Side-chain choices in an antibody Fv against a SUI1 domain-containing protein

The target is a SUI1 domain-containing protein from Pentapetalae: MVELDIQIPSAFDPFAEAEEFGRTGTKDYVHIRIQQRNGKKSLTTIQGLKQDLSADKILKCLKKEFCCNGNVVHDNELGKIIQLQGDQRKKVAHFLVDAGIVQKDQIKIHGF

The starting antibody Fv: VH: QVQLQESGPGLVKPSETLSLTCTVSGFLVEFRQLHWVRQAPGKGLEWLGVIIAGGKTDYNTPFTSRLTISVDTSKNQFSLKLSSVTAADTAVYYCARLAHEALGHWGQGTLVTVSS VL: EIVLTQSPDFQSVTPKEKVTITCRASQSIGNDLHWYQQKPDQSPKLLIKHASTLESGIPSRFSGSGSGTDFTLTINSLEAEDAATYYCQQLLGFRATFGQGTKLEIK

Predicted structure:
């Protein structure tokens, strides 16, 4: 995966989620992103999980399985977003597919 | 280490409900793809169904009216109930967990006999 | 519904021979085809995932190939402990289908 952005934007840059210049399109995607924080380790964010799924419970499983810190933030437009310490993008993608939360073709991994 | 273990009665009477529990360790049952598979004596593997994150289920077509798969997060278990059993339901029953898109973790299996 | 058909149903083979087992899908499944070994009175054991990826801890004499509708499991230089029943399995969406199985016996 080719990285090109090491700057730390705010937690949610609406334009960053439209990296391909389009809103999420006609399909509902789960977006997995990497963000570099100023003076801190990178964060992996998970956006677009179905509203009926408990982000807090998912986070609990992810923290246990990946042995990392994490948090859930709420965005009025984007909904609940899971943040994980470090570059967890590949592990998150495998977890979501293996859990049956999303299909492989419904995940977009963004990043450097 | 991931482990799965089936448990339940080994003998069930016809017309009754077969009930099995899979106890797991090394992972939490919530937010996993968890499958039940059976094998009649001398026969091949037969997929029964799956429960996925959010409690949604999908059952093999012949079983849609008789099969229930559920999770109990407080006990870290998931279970199978098959109603109105007949001798044709005699089989070894396996629980299995999906990992990296394949059934990588299996229980040891438990034989259930339906006596007619 | 996807149907997986294995061939042969049964094969008696001599140790150190090369063994080939086939699995045909009723429609294209890309590489979503997995191989399992089941020895008598044991649970199935994953050998190969996604047609050709060898599972950790599985001997290198096992290999898989194919895509679309036609898949092959190969055992190079068969050993006595390879006597077992072999199943192919696909997983499309959340629904799994198994082939009918191929039983290998050692002469």
């Amino acid at each position: 995966m080719v990285e090109l952005d090491i700057q730390i934007p705010s937690a949610f840059d609406p334009f960053a989620e439209a990296e391909e210049f389009g809103r999420t399109g006609t399909k509902d995607y789960v977006h997995i992103r990497i963000q570099q924080r100023n003076g801190k380790k990178s964060l992996t964010t998970i956006q677009g999980l179905k509203q009926d799924l408990s982000a807090d419970k998912i986070l609990k499983c992810l923290k246990k399985e990946f042995c990392c810190n994490g948090n859930v933030v709420h965005d009025n437009e984007l909904g609940k977003i899971i943040q994980l310490q470090g570059d967890q993008r590949k592990k998150v993608a495998h977890f979501l597919v293996d859990a049956g939360i999303v299909q492989k073709d419904q995940i977009k991994i963004h990043g450097f | 280490q991931v482990q799965l273990q089936e448990s339940g009665p080994g003998l069930v009477k016809p017309s009754e409900t077969l009930s099995l529990t899979c106890t797991v360790s090394g992972f939490l049952v919530e937010f996993r793809q968890l499958h039940w598979v059976r094998q009649a004596p001398g026969k091949g593997l037969e997929w029964l169904g799956v429960i996925i994150a959010g409690g949604k289920t999908d059952y093999n077509t012949p079983f849609t009216s008789r099969l229930t798969i559920s999770v109990d997060t407080s006990k870290n278990q998931f279970s199978l109930k098959l109603s109105s059993v007949t001798a044709a339901d005699t089989a070894v029953y396996y629980c299995a967990r999906l990992a990296h898109e394949a059934l990588g973790h299996w229980g040891q299996g438990t034989l259930v006999t339906v006596s007619s | 519904e996807i149907v997986l058909t294995q061939s042969p149903d049964f094969q008696s083979v001599t140790p150190k021979e090369k063994v080939t087992i086939t699995c045909r899908a009723s429609q294209s499944i890309g590489n979503d085809l997995h191989w399992y070994q089941q020895k008598p009175d044991q649970s199935p054991k994953l050998l190969i995932k996604h047609a050709s990826t060898l599972e950790s801890g599985i001997p290198s004499r096992f290999s898989g190939s194919g895509s679309g509708t036609d898949f092959t499991l190969t055992i190079n230089s068969l050993e006595a402990e390879d006597a077992a029943t072999y199943y192919c399995q696909q997983l499309l969406g959340f629904r799994a289908t198994f082939g009918q199985g191929t039983k290998l016996e050692i002469k």

The site centres on two helical stretches of the target. One carries Lys57, Ile58, Cys61, Lys64 and Glu65, and the other carries His94, Phe95, Asp98 and Ala99 before running into a loop at Gly100. At the start, CDR-H1 reaches both stretches, CDR-H3 lies against the second, and CDR-H2 and CDR-L3 meet the loop.

Binder residues are marked VH or VL and numbered sequentially along each chain. Every structure and outcome here is predicted, and none rests on a measurement. Each trial makes one or two swaps in the baseline, the best design so far.

Trial 1 combines VH E101D with VL F94Q, and computed binding goes down. In the baseline, VH Glu101 forms a salt bridge with target Lys104, while VL Phe94 rests on target Gly100 and Gln103. The variant cannot be placed reliably on the target, so its contacts are unknown and neither swap can be blamed alone.

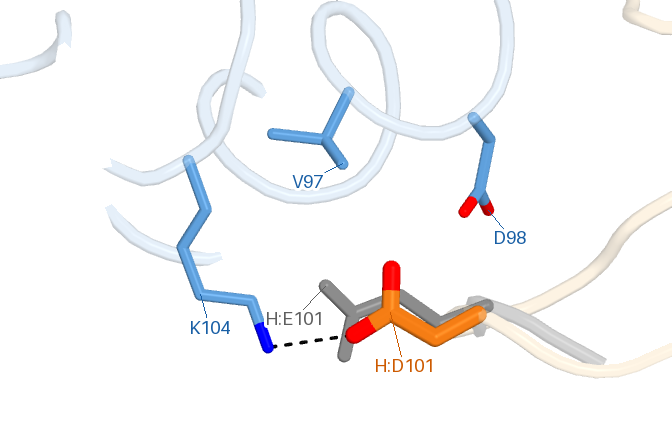
VH E101D near target Val97, Asp98 and Lys104, with the old side chain gray, the new one orange and target residues blue. In every panel, a dashed line is a polar contact in that particular model; the discussion ignores those that don't recur across predictions.

Trial 2, VH E30R, lowers computed binding. VH Glu30 pairs with target Lys57, and arginine would put a positive charge beside that lysine. Repulsion is a plausible cause, though there is no dependable model of the complex to show it. The starting design remains the baseline.

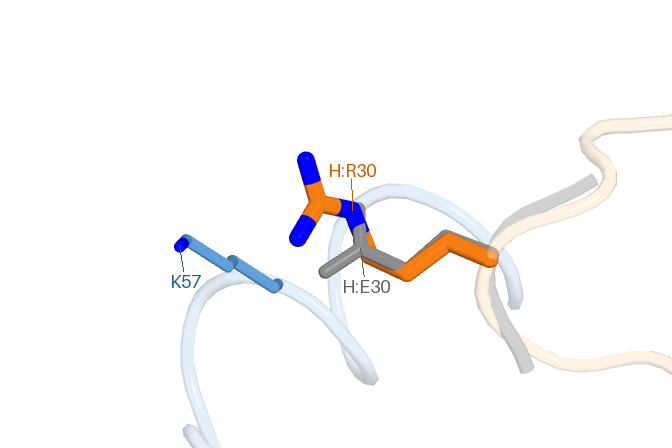
VH E30R beside target Lys57.

With VH L98V and A99Y in trial 3, computed binding goes up. In CDR-H3, VH Val98 packs against target Asp98, which leucine only grazed, while VH Tyr99 makes as little contact as alanine did. Elsewhere, VH Glu30 loses its salt bridge and VH Gln33 its hydrogen bond to the backbone of target Val97. A better-seated CDR-H3 may outweigh those losses. Both swaps are carried forward.

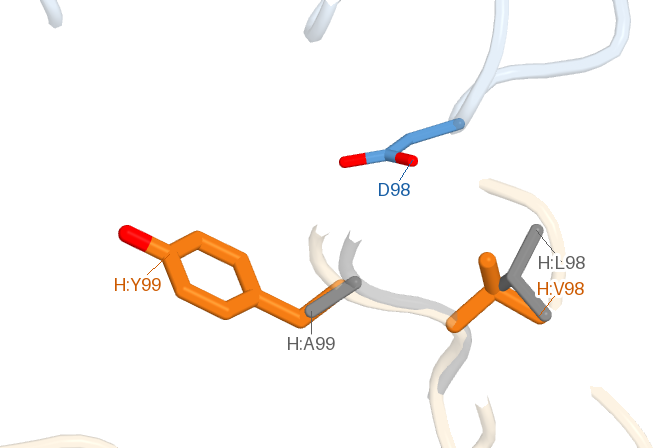
VH L98V and A99Y near target Asp98, with the old binder laid onto the new pose.

Trial 4 pairs VH L28Y with E101G, and computed binding rises. VH Leu28 by now lies against target Lys64, and tyrosine keeps that packing and adds a hydrogen bond. VH Gly101 gives up packing on target Val97 and the salt bridge to Lys104, but retains the backbone hydrogen bond to Asp98. VL Asn31 now bonds to target Lys104, VH Gln33 shifts a hydrogen bond from target Asp98 to Val97, and VH Phe31 leaves target Cys61. The credit cannot be divided, and both swaps enter the baseline.

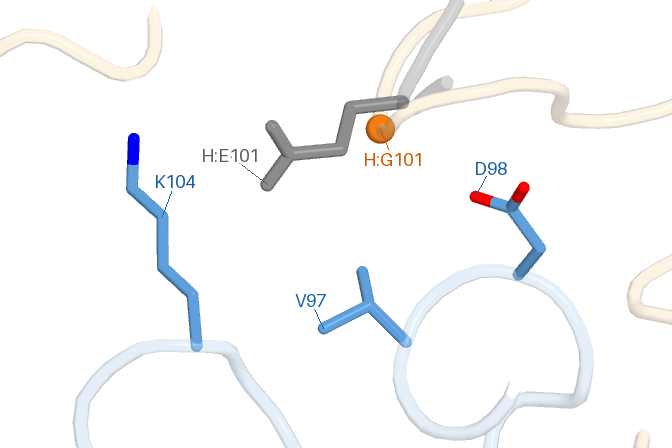
VH E101G with target Val97, Asp98 and Lys104.

In trial 5, VH F31V sends computed binding down. The phenylalanine in CDR-H1 spans both helices, touching target Lys57, Ile58 and Phe95. Valine keeps target Phe95 and picks up Cys61, but loses Lys57 and Ile58. It is probably too small to cover this patch, and phenylalanine stays.

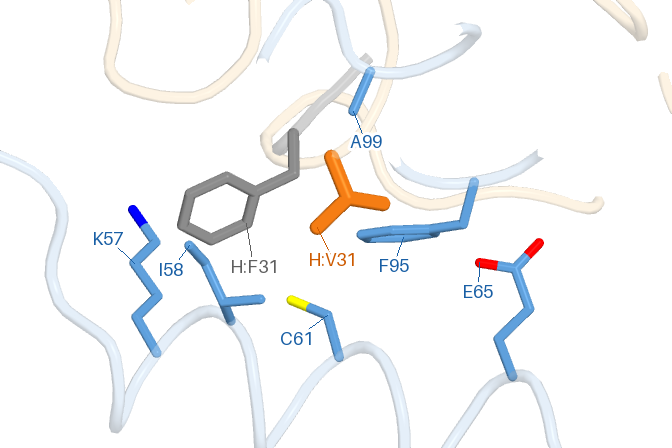
VH F31V among target Lys57, Ile58, Cys61 and Phe95.

Trial 6, VH Y28W, leaves computed binding about level. Tryptophan still lies against target Lys64 but makes no hydrogen bond, and VH Gln33 loses its packing on target Ala99. Either ring can cover the hydrocarbon part of a lysine, which suggests that this packing matters more than the bond. The baseline keeps tyrosine.

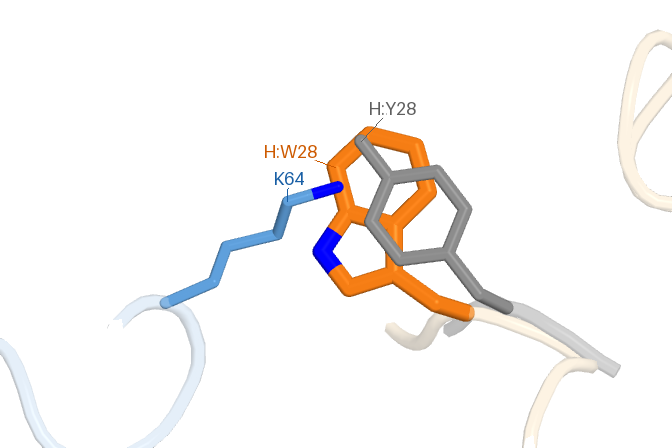
VH Y28W beside target Lys64.

Trial 7 makes the swap VL F94V, and computed binding falls. The CDR-L3 ring covers target Gly100, Val102 and Gln103, whereas valine hardly reaches Gly100. A new salt bridge from VL Asp32 to target Lys104 apparently does not repay the lost packing, and the swap is dropped.

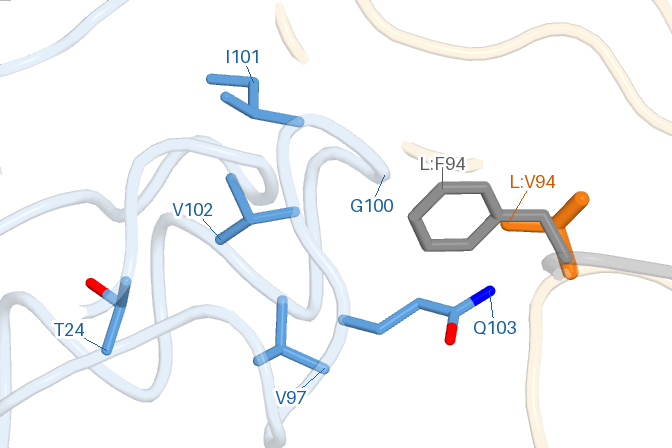
VL F94V by target Gly100, Ile101, Val102 and Gln103.

When trial 8 brings VH E30S and H100S together, computed binding goes down sharply. VH Ser30 loses what was only a faint contact with target Lys57. VH Ser100 keeps the backbone hydrogen bond to target Asp98 but lacks histidine's packing on target His94, and VH Phe31 comes away from target Phe95. The lost ring contacts are a likely cause, although neither swap is tested alone. Neither is kept.

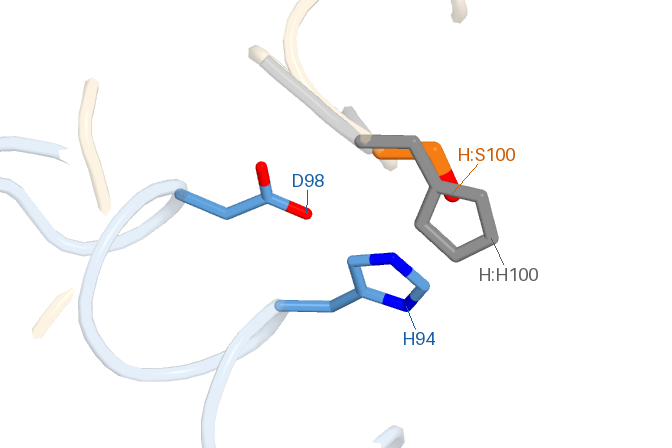
VH H100S with target His94 and Asp98.

VH V98I, in trial 9, takes computed binding down. Isoleucine packs against target Asp98 as valine does, while VH Phe31 gains contact with target Cys61 and VH Gln33 a hydrogen bond to the target Asp98 backbone. These contacts do not explain the decline. Valine remains.

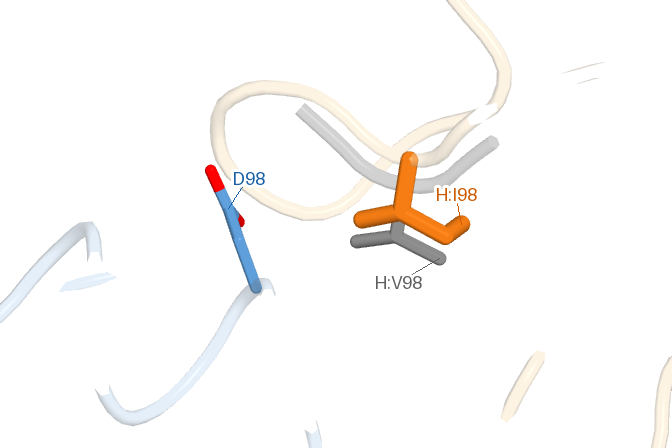
VH V98I beside target Asp98.

Trial 10 tries VL F94R, and computed binding drops. Arginine merely brushes target Gly100 and Gln103, though VH Phe31 gains contact with target Cys61. Since both a small side chain and a long, charged one do worse here, the target loop seems to prefer a broad, flat ring. The baseline is unchanged.

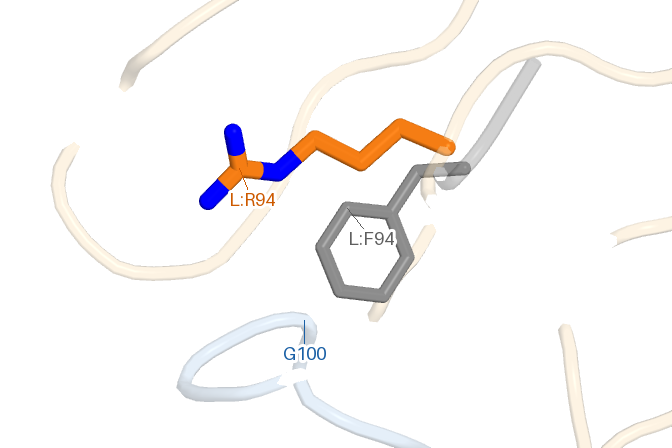
VL F94R near target Gly100, with the old binder laid onto the new pose.

Trial 11 introduces VH I52H and K56N in CDR-H2, and computed binding falls steeply. VH His52 keeps the packing on target Gly100 and adds a hydrogen bond to its backbone, and CDR-H1 gains some packing too. However, VH Asn56 cannot replace the lysine's salt bridge to target Asp52. The lost charge pair or the cost of burying a polar ring could be responsible, and both swaps are discarded.

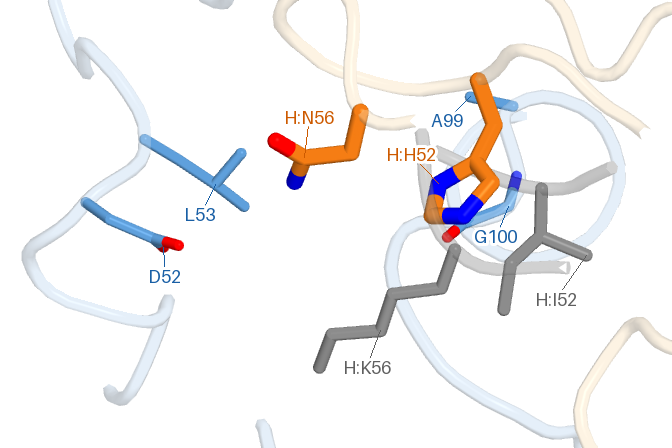
VH I52H and K56N with target Asp52, Leu53, Ala99 and Gly100.

With VH Y99V and VL L92I in trial 12, computed binding goes down. VH residue 99 only skims target Asp98 before and after, and VL Ile92 loses leucine's marginal contact with target Gln103. Such small differences leave the result unexplained, and the baseline stands.

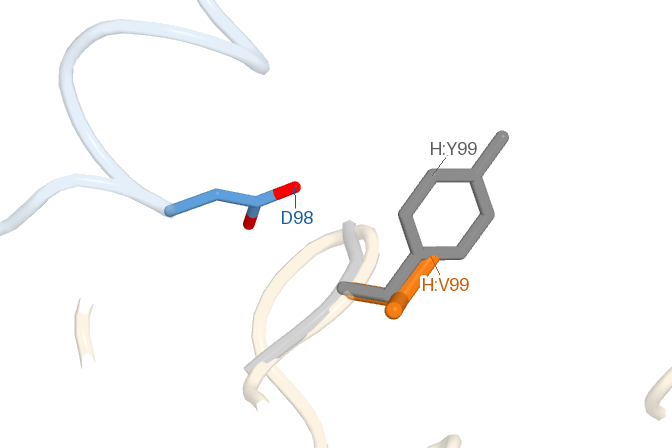
VH Y99V near target Asp98.

Trial 13 is VH R32K, and computed binding goes up. Lysine preserves the salt bridge to target Glu65, and the visible changes are next door. VH Gln33 moves its side-chain hydrogen bond from the backbone of target Val97 to that of Asp98, while losing its own backbone bond to Asp98 and its packing on Ala99. The smaller charged group may let CDR-H1 settle differently, but the contacts give no clear reason for the gain. Lysine joins the baseline.

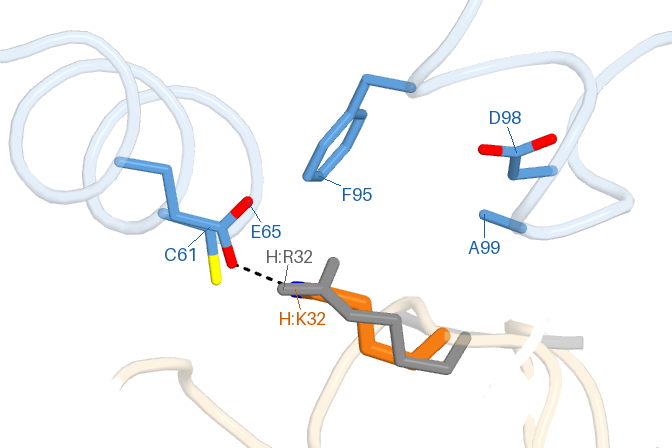
VH R32K among target Cys61, Glu65, Phe95, Asp98 and Ala99.

In trial 14, VH I52V and V98K drive computed binding far down. VH residue 52 touches target Ala99 and Gly100 only lightly in either form. VH Lys98 loses valine's packing on target Asp98 and forms no salt bridge, although VH Gln33 regains its backbone bond there. A long, charged side chain may fit poorly even beside an acid, but the paired swap leaves this uncertain. Neither is adopted.

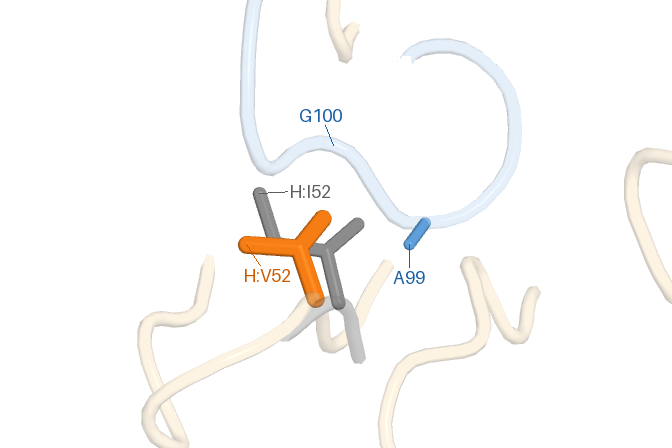
VH I52V near target Ala99 and Gly100.

Trial 15 couples VH F31R with V98P, and computed binding drops a long way. The swaps remove the ring that covers target Lys57, Ile58 and Phe95 and the valine that meets target Asp98. No trustworthy arrangement of the complex emerges. Arginine may suit the largely nonpolar patch badly, and proline may distort CDR-H3.

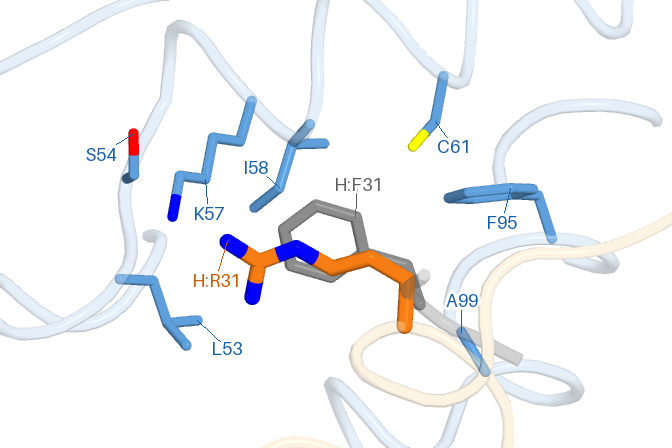
VH F31R among target Lys57, Ile58, Cys61 and Phe95.

The best design is the baseline from trial 13, carrying VH L28Y, R32K, L98V, A99Y and E101G with VL unchanged: VH: QVQLQESGPGLVKPSETLSLTCTVSGFYVEFKQLHWVRQAPGKGLEWLGVIIAGGKTDYNTPFTSRLTISVDTSKNQFSLKLSSVTAADTAVYYCARVYHGALGHWGQGTLVTVSS VL: EIVLTQSPDFQSVTPKEKVTITCRASQSIGNDLHWYQQKPDQSPKLLIKHASTLESGIPSRFSGSGSGTDFTLTINSLEAEDAATYYCQQLLGFRATFGQGTKLEIK

Its computed binding is far above that of the start, and its interface is predicted with moderate confidence.

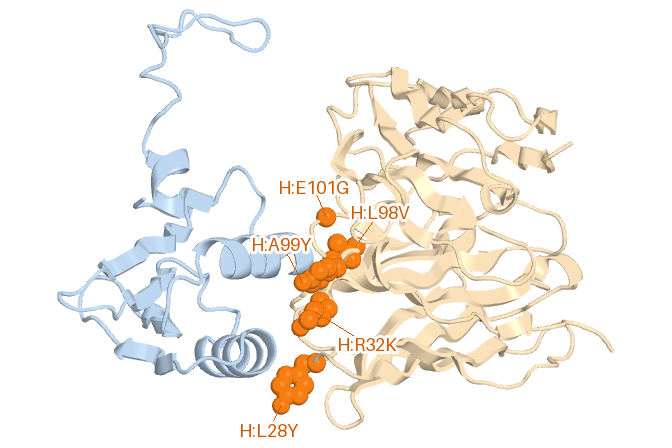
The whole final complex, with the target pale blue, the binder pale orange and side chains that differ from the start as orange spheres.

Against this target, the predictions favor rings spread across the site. The clearest cases are VH Phe31 on target Lys57, Ile58 and Phe95, and VL Phe94 on target Gly100. Tyrosine or tryptophan serves at VH 28 against target Lys64, and a paired swap supports keeping VH His100 against target His94.

The predictions also favor lysine over arginine at VH 32, opposite target Glu65, and a compact valine at VH 98 against target Asp98. Backbone hydrogen bonds tie VH Ala53 to target Ala99 and VH residues 100 and 101 to target Asp98, with glycine sufficient at VH 101.

The changes to avoid are shrinking either phenylalanine, placing arginine at VH 30 or VL 94, and enlarging VH Val98. Paired swaps also caution against proline at VH 98, arginine at VH 31 and changing VH Ile52 and Lys56 together.